User: I have a transcriptional repressor from a Marinimicrobia bacterium, possibly just one domain, and an 83-residue minibinder.

Target: MAPIIYSKQREQILETVKSMDVHPSADDIYTHVRKELPQISLGTVYRNLNQLLDMGELSCIQDGKTVRYDWETGNHQHFKCEVCDVLQNVEVSDLEIIKLLSKNSRMVINDIDLAIKGTCVPCKKEKN

Starting design: SDFLDSIAEIVIKIVKEIYSDLDDDKFKFEAYRSSSDGTYDNKRLIVVHFRLDDRDDDDDDDDDDPFTIDVTFRFTQKKLEEN

Folding the sequences together gives this model.
Amino acid sequence: MAPIIYSKQREQILETVKSMDVHPSADDIYTHVRKELPQISLGTVYRNLNQLLDMGELSCIQDGKTVRYDWETGNHQHFKCEVCDVLQNVEVSDLEIIKLLSKNSRMVINDIDLAIKGTCVPCKKEKN
Amino acid sequence: SDFLDSIAEIVIKIVKEIYSDLDDDKFKFEAYRSSSDGTYDNKRLIVVHFRLDDRDDDDDDDDDDPFTIDVTFRFTQKKLEEN
């Protein structure tokens, strides 16, 4: 394995993801990071995002055909509003779910993947 | 069963995170176990359709559909058997 070398571009991309307070796609990140790094290419953004995933500094969320990025790795689930398509954090961790499922069963749960979707509160209020 | 009770506990916790002002007596819960495979690798797919009906039996005044949340659990399990 090659050692991980400090990169100002990678640090700026991570800070950009942290600043966006949403779950951005690579295109969203690219558009935003160009404000600080005007010459950066989309390919460089992807390469750095893959490095950040490999380092555990980000995780990704498959949202249909779009990949979105999350800097708060490993501690929550995501709810997708089917009206506005916004992803909302749900503060229930994989470990908490596995613990509850294992508590009342003879099963060993190795992995879990949740898909949570519905209508968010703002979208419900908009219909009213 | 105890497993379905654990599923319900998780779903209720999730729903309360999303809809923080709901009373417990407004919850209607439907859970289905999908038989659609995963038997060879001990993989399981459990689909829970949670429905929240916040209508109070007044169909004439409310055109909105009930709130629904679909929670799909996909997990790998191994049944332990000791000799």
């Amino acid at each position: 394995m090659a050692p991980i070398i400090y990169s100002k571009q990678r640090e700026q991309i991570l800070e950009t993801v942290k600043s966006m307070d949403v779950h951005p796609s690579a295109d969203d990140i690219y558009t935003h990071v160009r404000k600080e790094l005007p010459q950066i290419s989309l390919g460089t953004v992807y390469r750095n995002l893959n490095q950040l995933l490999d380092m555990g500094e980000l995780s990704c969320i498959q949202d249909g055909k779009t990949v979105r990025y999350d800097w708060e790795t490993g501690n929550h689930q995501h709810f997708k509003c089917e009206v506005c398509d916004v992803l909302q954090n749900v503060e229930v961790s994989d470990l908490e779910i596995i613990k509850l499922l294992s508590k009342n069963s003879r099963m060993v749960i190795n992995d879990i993947d949740l898909a949570i979707k519905g209508t968010c509160v703002p979208c419900k209020k908009e219909k009213n | 069963s105890d497993f379905l009770d654990s599923i319900a506990e998780i779903v209720i916790k999730i729903v309360k995170e999303i809809y923080s002002d709901l009373d417990d007596d407004k919850f209607k819960f439907e859970a289905y176990r999908s038989s659609s495979d995963g038997t060879y690798d001990n993989k399981r797919l459990i689909v829970v359709h949670f429905r929240l009906d916040d209508r109070d039996d007044d169909d004439d005044d409310d055109d909105d559909d009930p709130f629904t949340i679909d929670v799909t659990f996909r997990f790998t399990q191994k049944k332990l058997e000791e000799n």

How does the binder sit?

Expert: Its first helix lays Phe3, Ile7, Ile10, Ile14 and Ile18 against a hydrophobic target surface including Phe79, Val90 and Leu101. Its third strand pairs backbone to backbone with the target between Val108 and Lys117. All structures and outcomes here are computed, not measured.

User: How do K13R and E17M affect the bound state?

Expert: Its predicted stability is about unchanged, so the starting design remains the incumbent. In the helix, Arg13 loses lysine's salt bridge to target Glu96, while Met17 keeps target Val90 and Glu91 and adds Val92. Loss and gain may cancel.

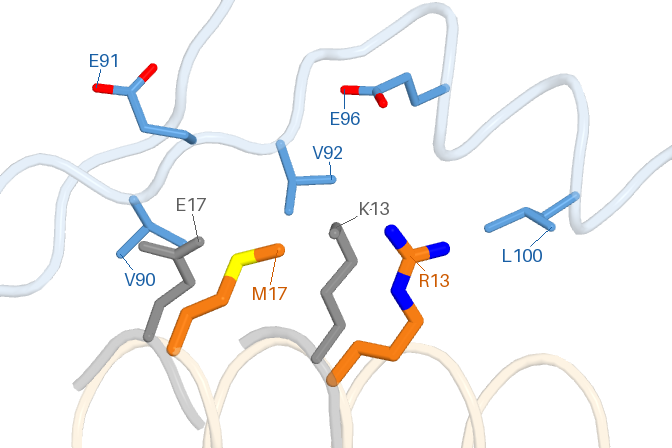
K13R and E17M near target Val90, Glu91, Val92 and Glu96, with old side chains gray, new ones orange and target residues blue. These views use one predicted model apiece and draw its polar contacts as dashes; the discussion ignores those that don't recur across predictions.

User: Would I18Y, F67Y and K78R be a step backward?

Expert: Yes, predicted binding worsens greatly, and no reliable pose emerges. Tyrosine may be too bulky and polar for Ile18's place against target Phe79 and Val90, but the loop and strand swaps could also contribute.

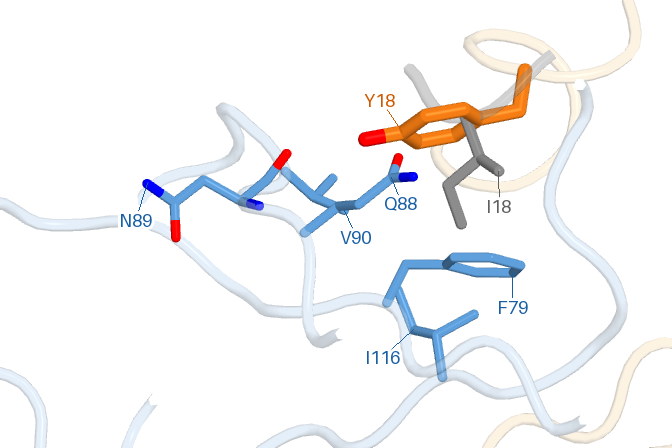
I18Y beside target Phe79, Val90 and Ile116.

User: True or false: F73E with F75D strengthens predicted binding.

Expert: False; it gets far weaker, with no dependable pose. These strand phenylalanines cover target Ile109, Ile112 and Leu114, where burying carboxylates would probably be costly.

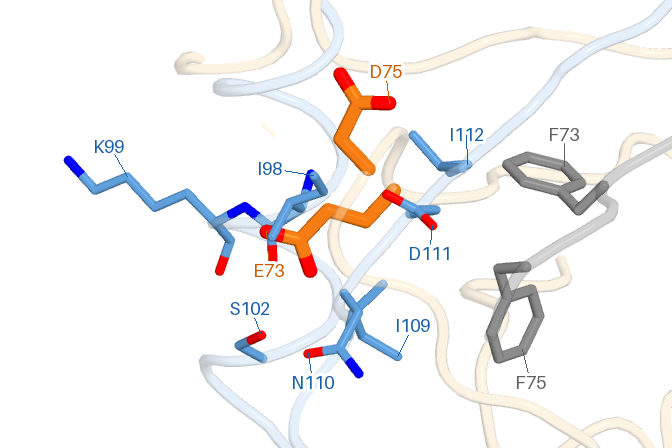
F73E and F75D laid onto the earlier pose, near target Ile109 and Ile112.

User: What is the impact of F75L and K78M?

Expert: The modelled bound state is essentially unaltered, so the incumbent stays. Leu75 keeps target Ile112 and trades Ile109 for Leu101, suggesting a smaller hydrophobe suffices. Met78 preserves the backbone hydrogen bond to target Val108.

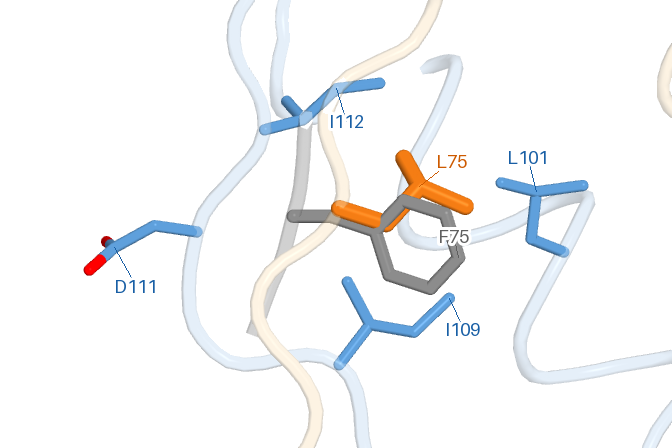
F75L among target Leu101, Ile109 and Ile112.

User: Would D2R and V71Q set the binder back?

Expert: Yes, severely in the prediction, which finds no trustworthy pose. Val71 rests on target Leu114 and Ile116, likely poor partners for a polar amide. The helix swap, replacing Asp2 beside target Asn104, may also matter.

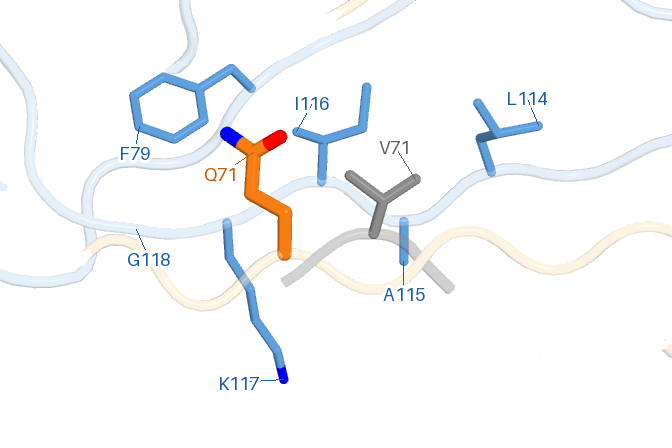
V71Q laid onto the earlier pose, near target Leu114 and Ile116.

User: True or false: E9W with R74E improves predicted binding.

Expert: False; it is essentially unchanged, and neither swap is kept. Trp9 lies on target Leu100, as glutamate does. Glu74 retains its backbone bond to target Asp113, apparently tolerating the nearby negative charge.

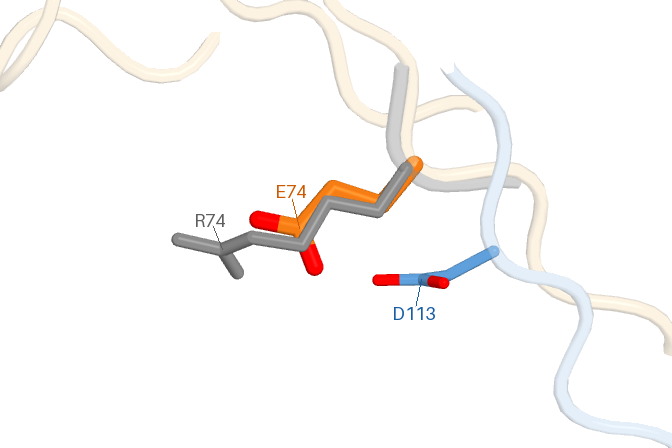
R74E beside target Asp113.

User: How would you characterise F67L with E82N?

Expert: The bound state is predicted to be stabilised, making this variant the incumbent. Both are loop swaps: Leu67 meets target Lys124 just as phenylalanine does, and binder position 82 has no steady contact either way. The contacts don't explain the gain.

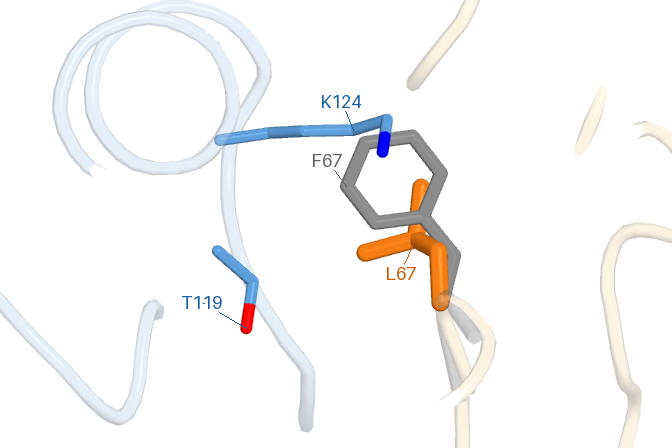
F67L near target Thr119 and Lys124.

User: Would D65R and T72D be a step backward?

Expert: Yes, predicted binding worsens. Loop residue Arg65 gains a backbone hydrogen bond to target Lys124 but approaches the similarly charged Lys127. Asp72 still pairs with target Ala115, though aspartate generally suits strands less than threonine does.

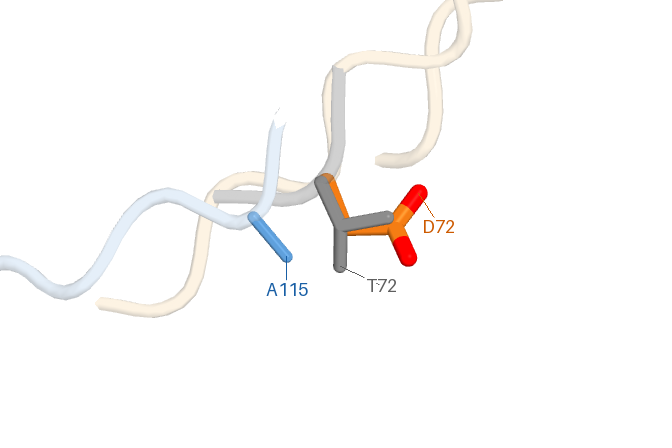
T72D opposite target Ala115.

User: True or false: D65R with T76I strengthens predicted binding.

Expert: False; it gets weaker. Arg65 finds no steady partner here. Ile76 keeps its backbone bond to target Asn110 and adds Asp111, but binder Ser6 and Ile10 lose target Leu101. The helix may be less well seated.

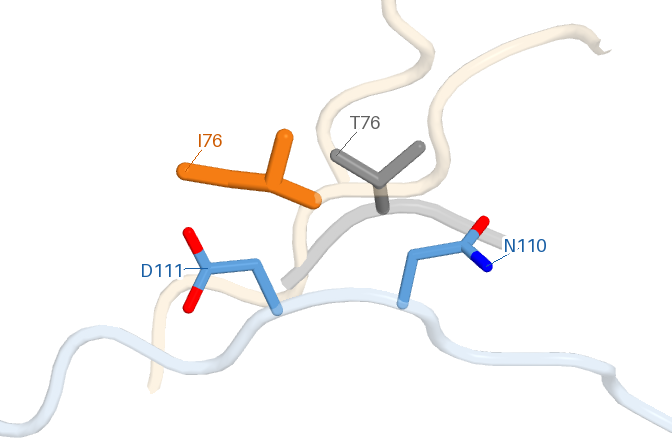
T76I beside target Asn110 and Asp111.

User: What do I12K and F73L do to the bound state?

Expert: They destabilise it in the model. Helix position 12 stays clear of the target. Leu73 adds target Leu101 and Ile112 to Leu114, yet binder Val71 loses target Ile116. The smaller side chain may disturb neighbouring packing, though it isn't tested alone.

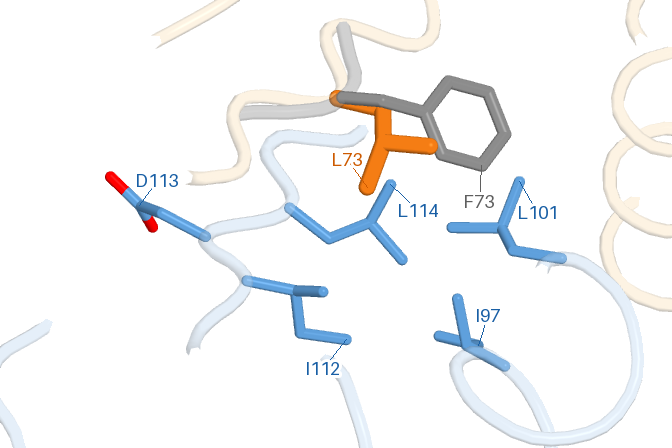
F73L among target Leu101, Ile112 and Leu114.

User: Would L22Y, D65R and V71I be a step backward?

Expert: No, a predicted step forward, and this variant becomes the incumbent. Loop residue Tyr22 grazes target Val121, Arg65 makes a backbone hydrogen bond to target Lys124, and binder Thr68 extends the strand pairing to target Thr119. Ile71 may fill the space against target Leu114 and Ile116 better than valine, but no swap can claim sole credit.

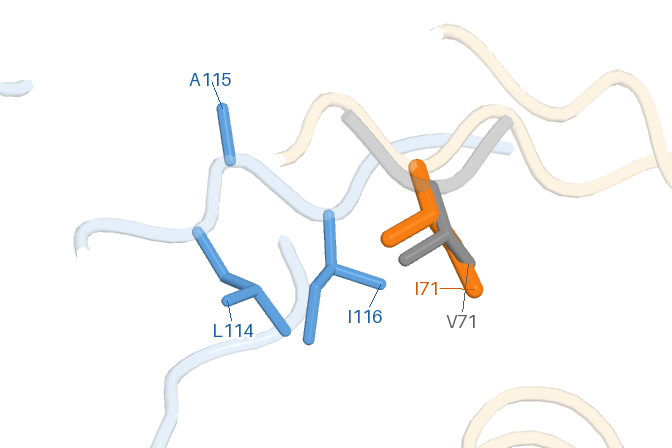
V71I against target Leu114 and Ile116.

User: True or false: L67G with K79R strengthens predicted binding.

Expert: True, it improves, and both carry forward in the new incumbent. Gly67 gives up leucine's packing on target Thr119 and Lys124. Binder Arg65 now lies against target Val83 and Thr119, and binder Asp54 forms a salt bridge with target Lys124, so glycine may let the loop resettle. On the strand, Arg79 rests on target Met107, which lysine only brushes.

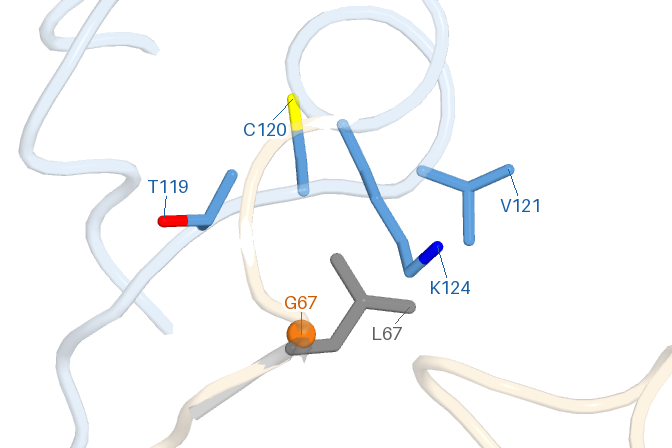
L67G near target Thr119 and Lys124.

User: How do Y19F and K78P affect the bound state?

Expert: The prediction is a large destabilisation. Just past the helix, Phe19 keeps target Val121 but lacks the hydroxyl that bonds to Thr119's backbone. Pro78, with no amide hydrogen, loses the strand pairing to target Val108. Either loss could be responsible.

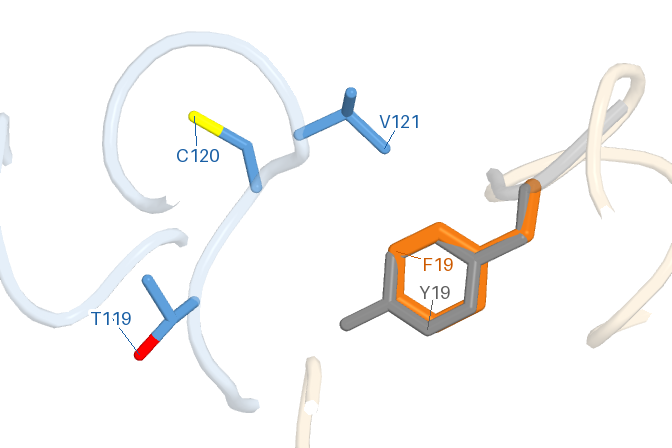
Y19F near target Thr119 and Val121.

User: Would R33D, Q77A and K78L set the binder back?

Expert: Yes, predicted binding worsens sharply. The pose shifts: Ala77 leaves target Met107, and Leu78 pairs with target Asn110 and Asp111 instead of Val108, suggesting the strand slips out of register. Salt bridges to target Lys124 also vanish. Position 33, on the binder's first strand, makes no steady contact before or after.

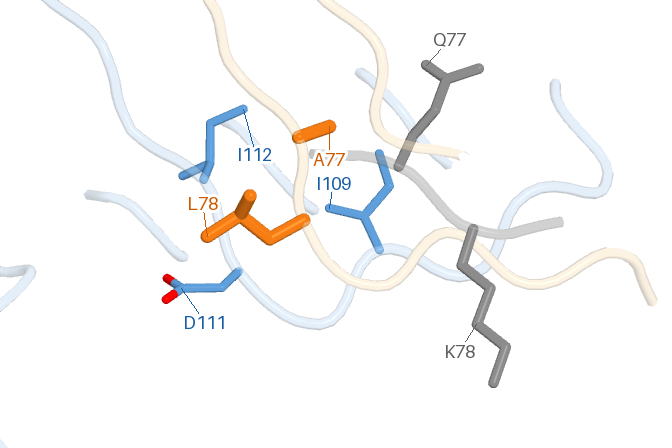
Q77A and K78L near target Ile109, Asp111 and Ile112, with the old binder laid onto the new pose.

User: True or false: D56P with E81P improves predicted binding.

Expert: False; it gets weaker. Neither loop position has a steady target contact before or after, yet binder Glu9 loses its salt bridge to target Lys103. Proline's rigidity may act indirectly.

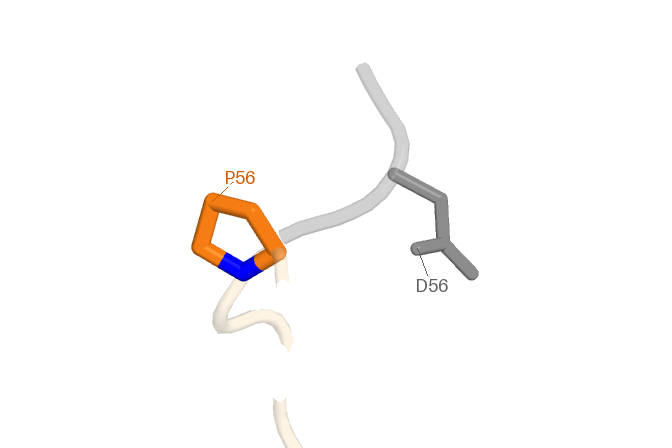
D56P with the old binder laid onto the new pose and no target residue close enough to draw.

User: What is the impact of S6K and T72D?

Expert: The modelled bound state is destabilised. In the helix, Lys6 hydrogen-bonds to the backbone of target Lys103, replacing serine's bond to Leu100, and binder Glu9 loses its salt bridge. Asp72 again keeps target Ala115. Both variants carrying T72D fare worse, which makes it suspect without isolating it.

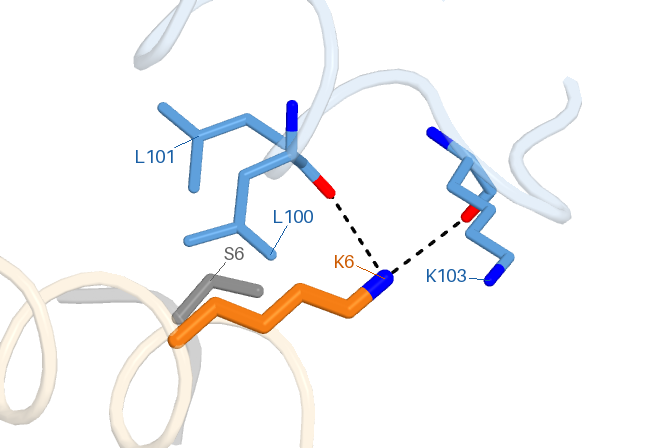
S6K near target Leu100, Leu101 and Lys103.

User: Which design is best overall?

Expert: The incumbent, carrying L22Y, D65R, F67G, V71I, K79R and E82N. Its predicted binding is far better than the start's, with a confidently modelled interface.

Final design: SDFLDSIAEIVIKIVKEIYSDYDDDKFKFEAYRSSSDGTYDNKRLIVVHFRLDDRDDDDDDDDDRPGTIDITFRFTQKRLENN

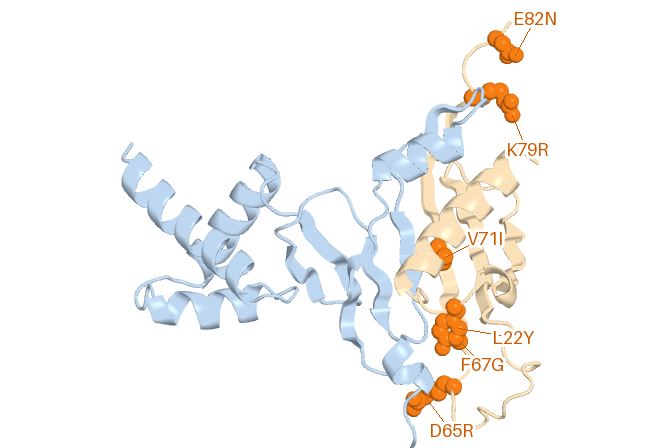
The final complex, target pale blue and binder pale orange, with side chains that differ from the start as orange spheres.

User: What does this target want from a binder?

Expert: The predictions favor a hydrophobic helix face, with binder Phe3, Ile7, Ile10, Ile14 and Ile18 covering target Phe79, Val90, Ile97 and Leu101. Beside it belongs a strand paired in register from target Val108 to Thr119, with hydrophobes at binder positions 71, 73 and 75: isoleucine, phenylalanine, and phenylalanine or leucine, respectively.

Around that core, the best design keeps Ser6 and Tyr19 for hydrogen bonds to the target's backbone. Its Gly67 and Arg65 sit in a loop whose Asp54 and Asp64 form salt bridges with target Lys124, although Arg65 also appears in weaker variants.

The predictions argue against polar or charged side chains on the strand's hydrophobic face, tyrosine at binder position 18, aspartate at 72, and proline in the paired strand. Each comes from combined swaps, so these cautions remain inferences.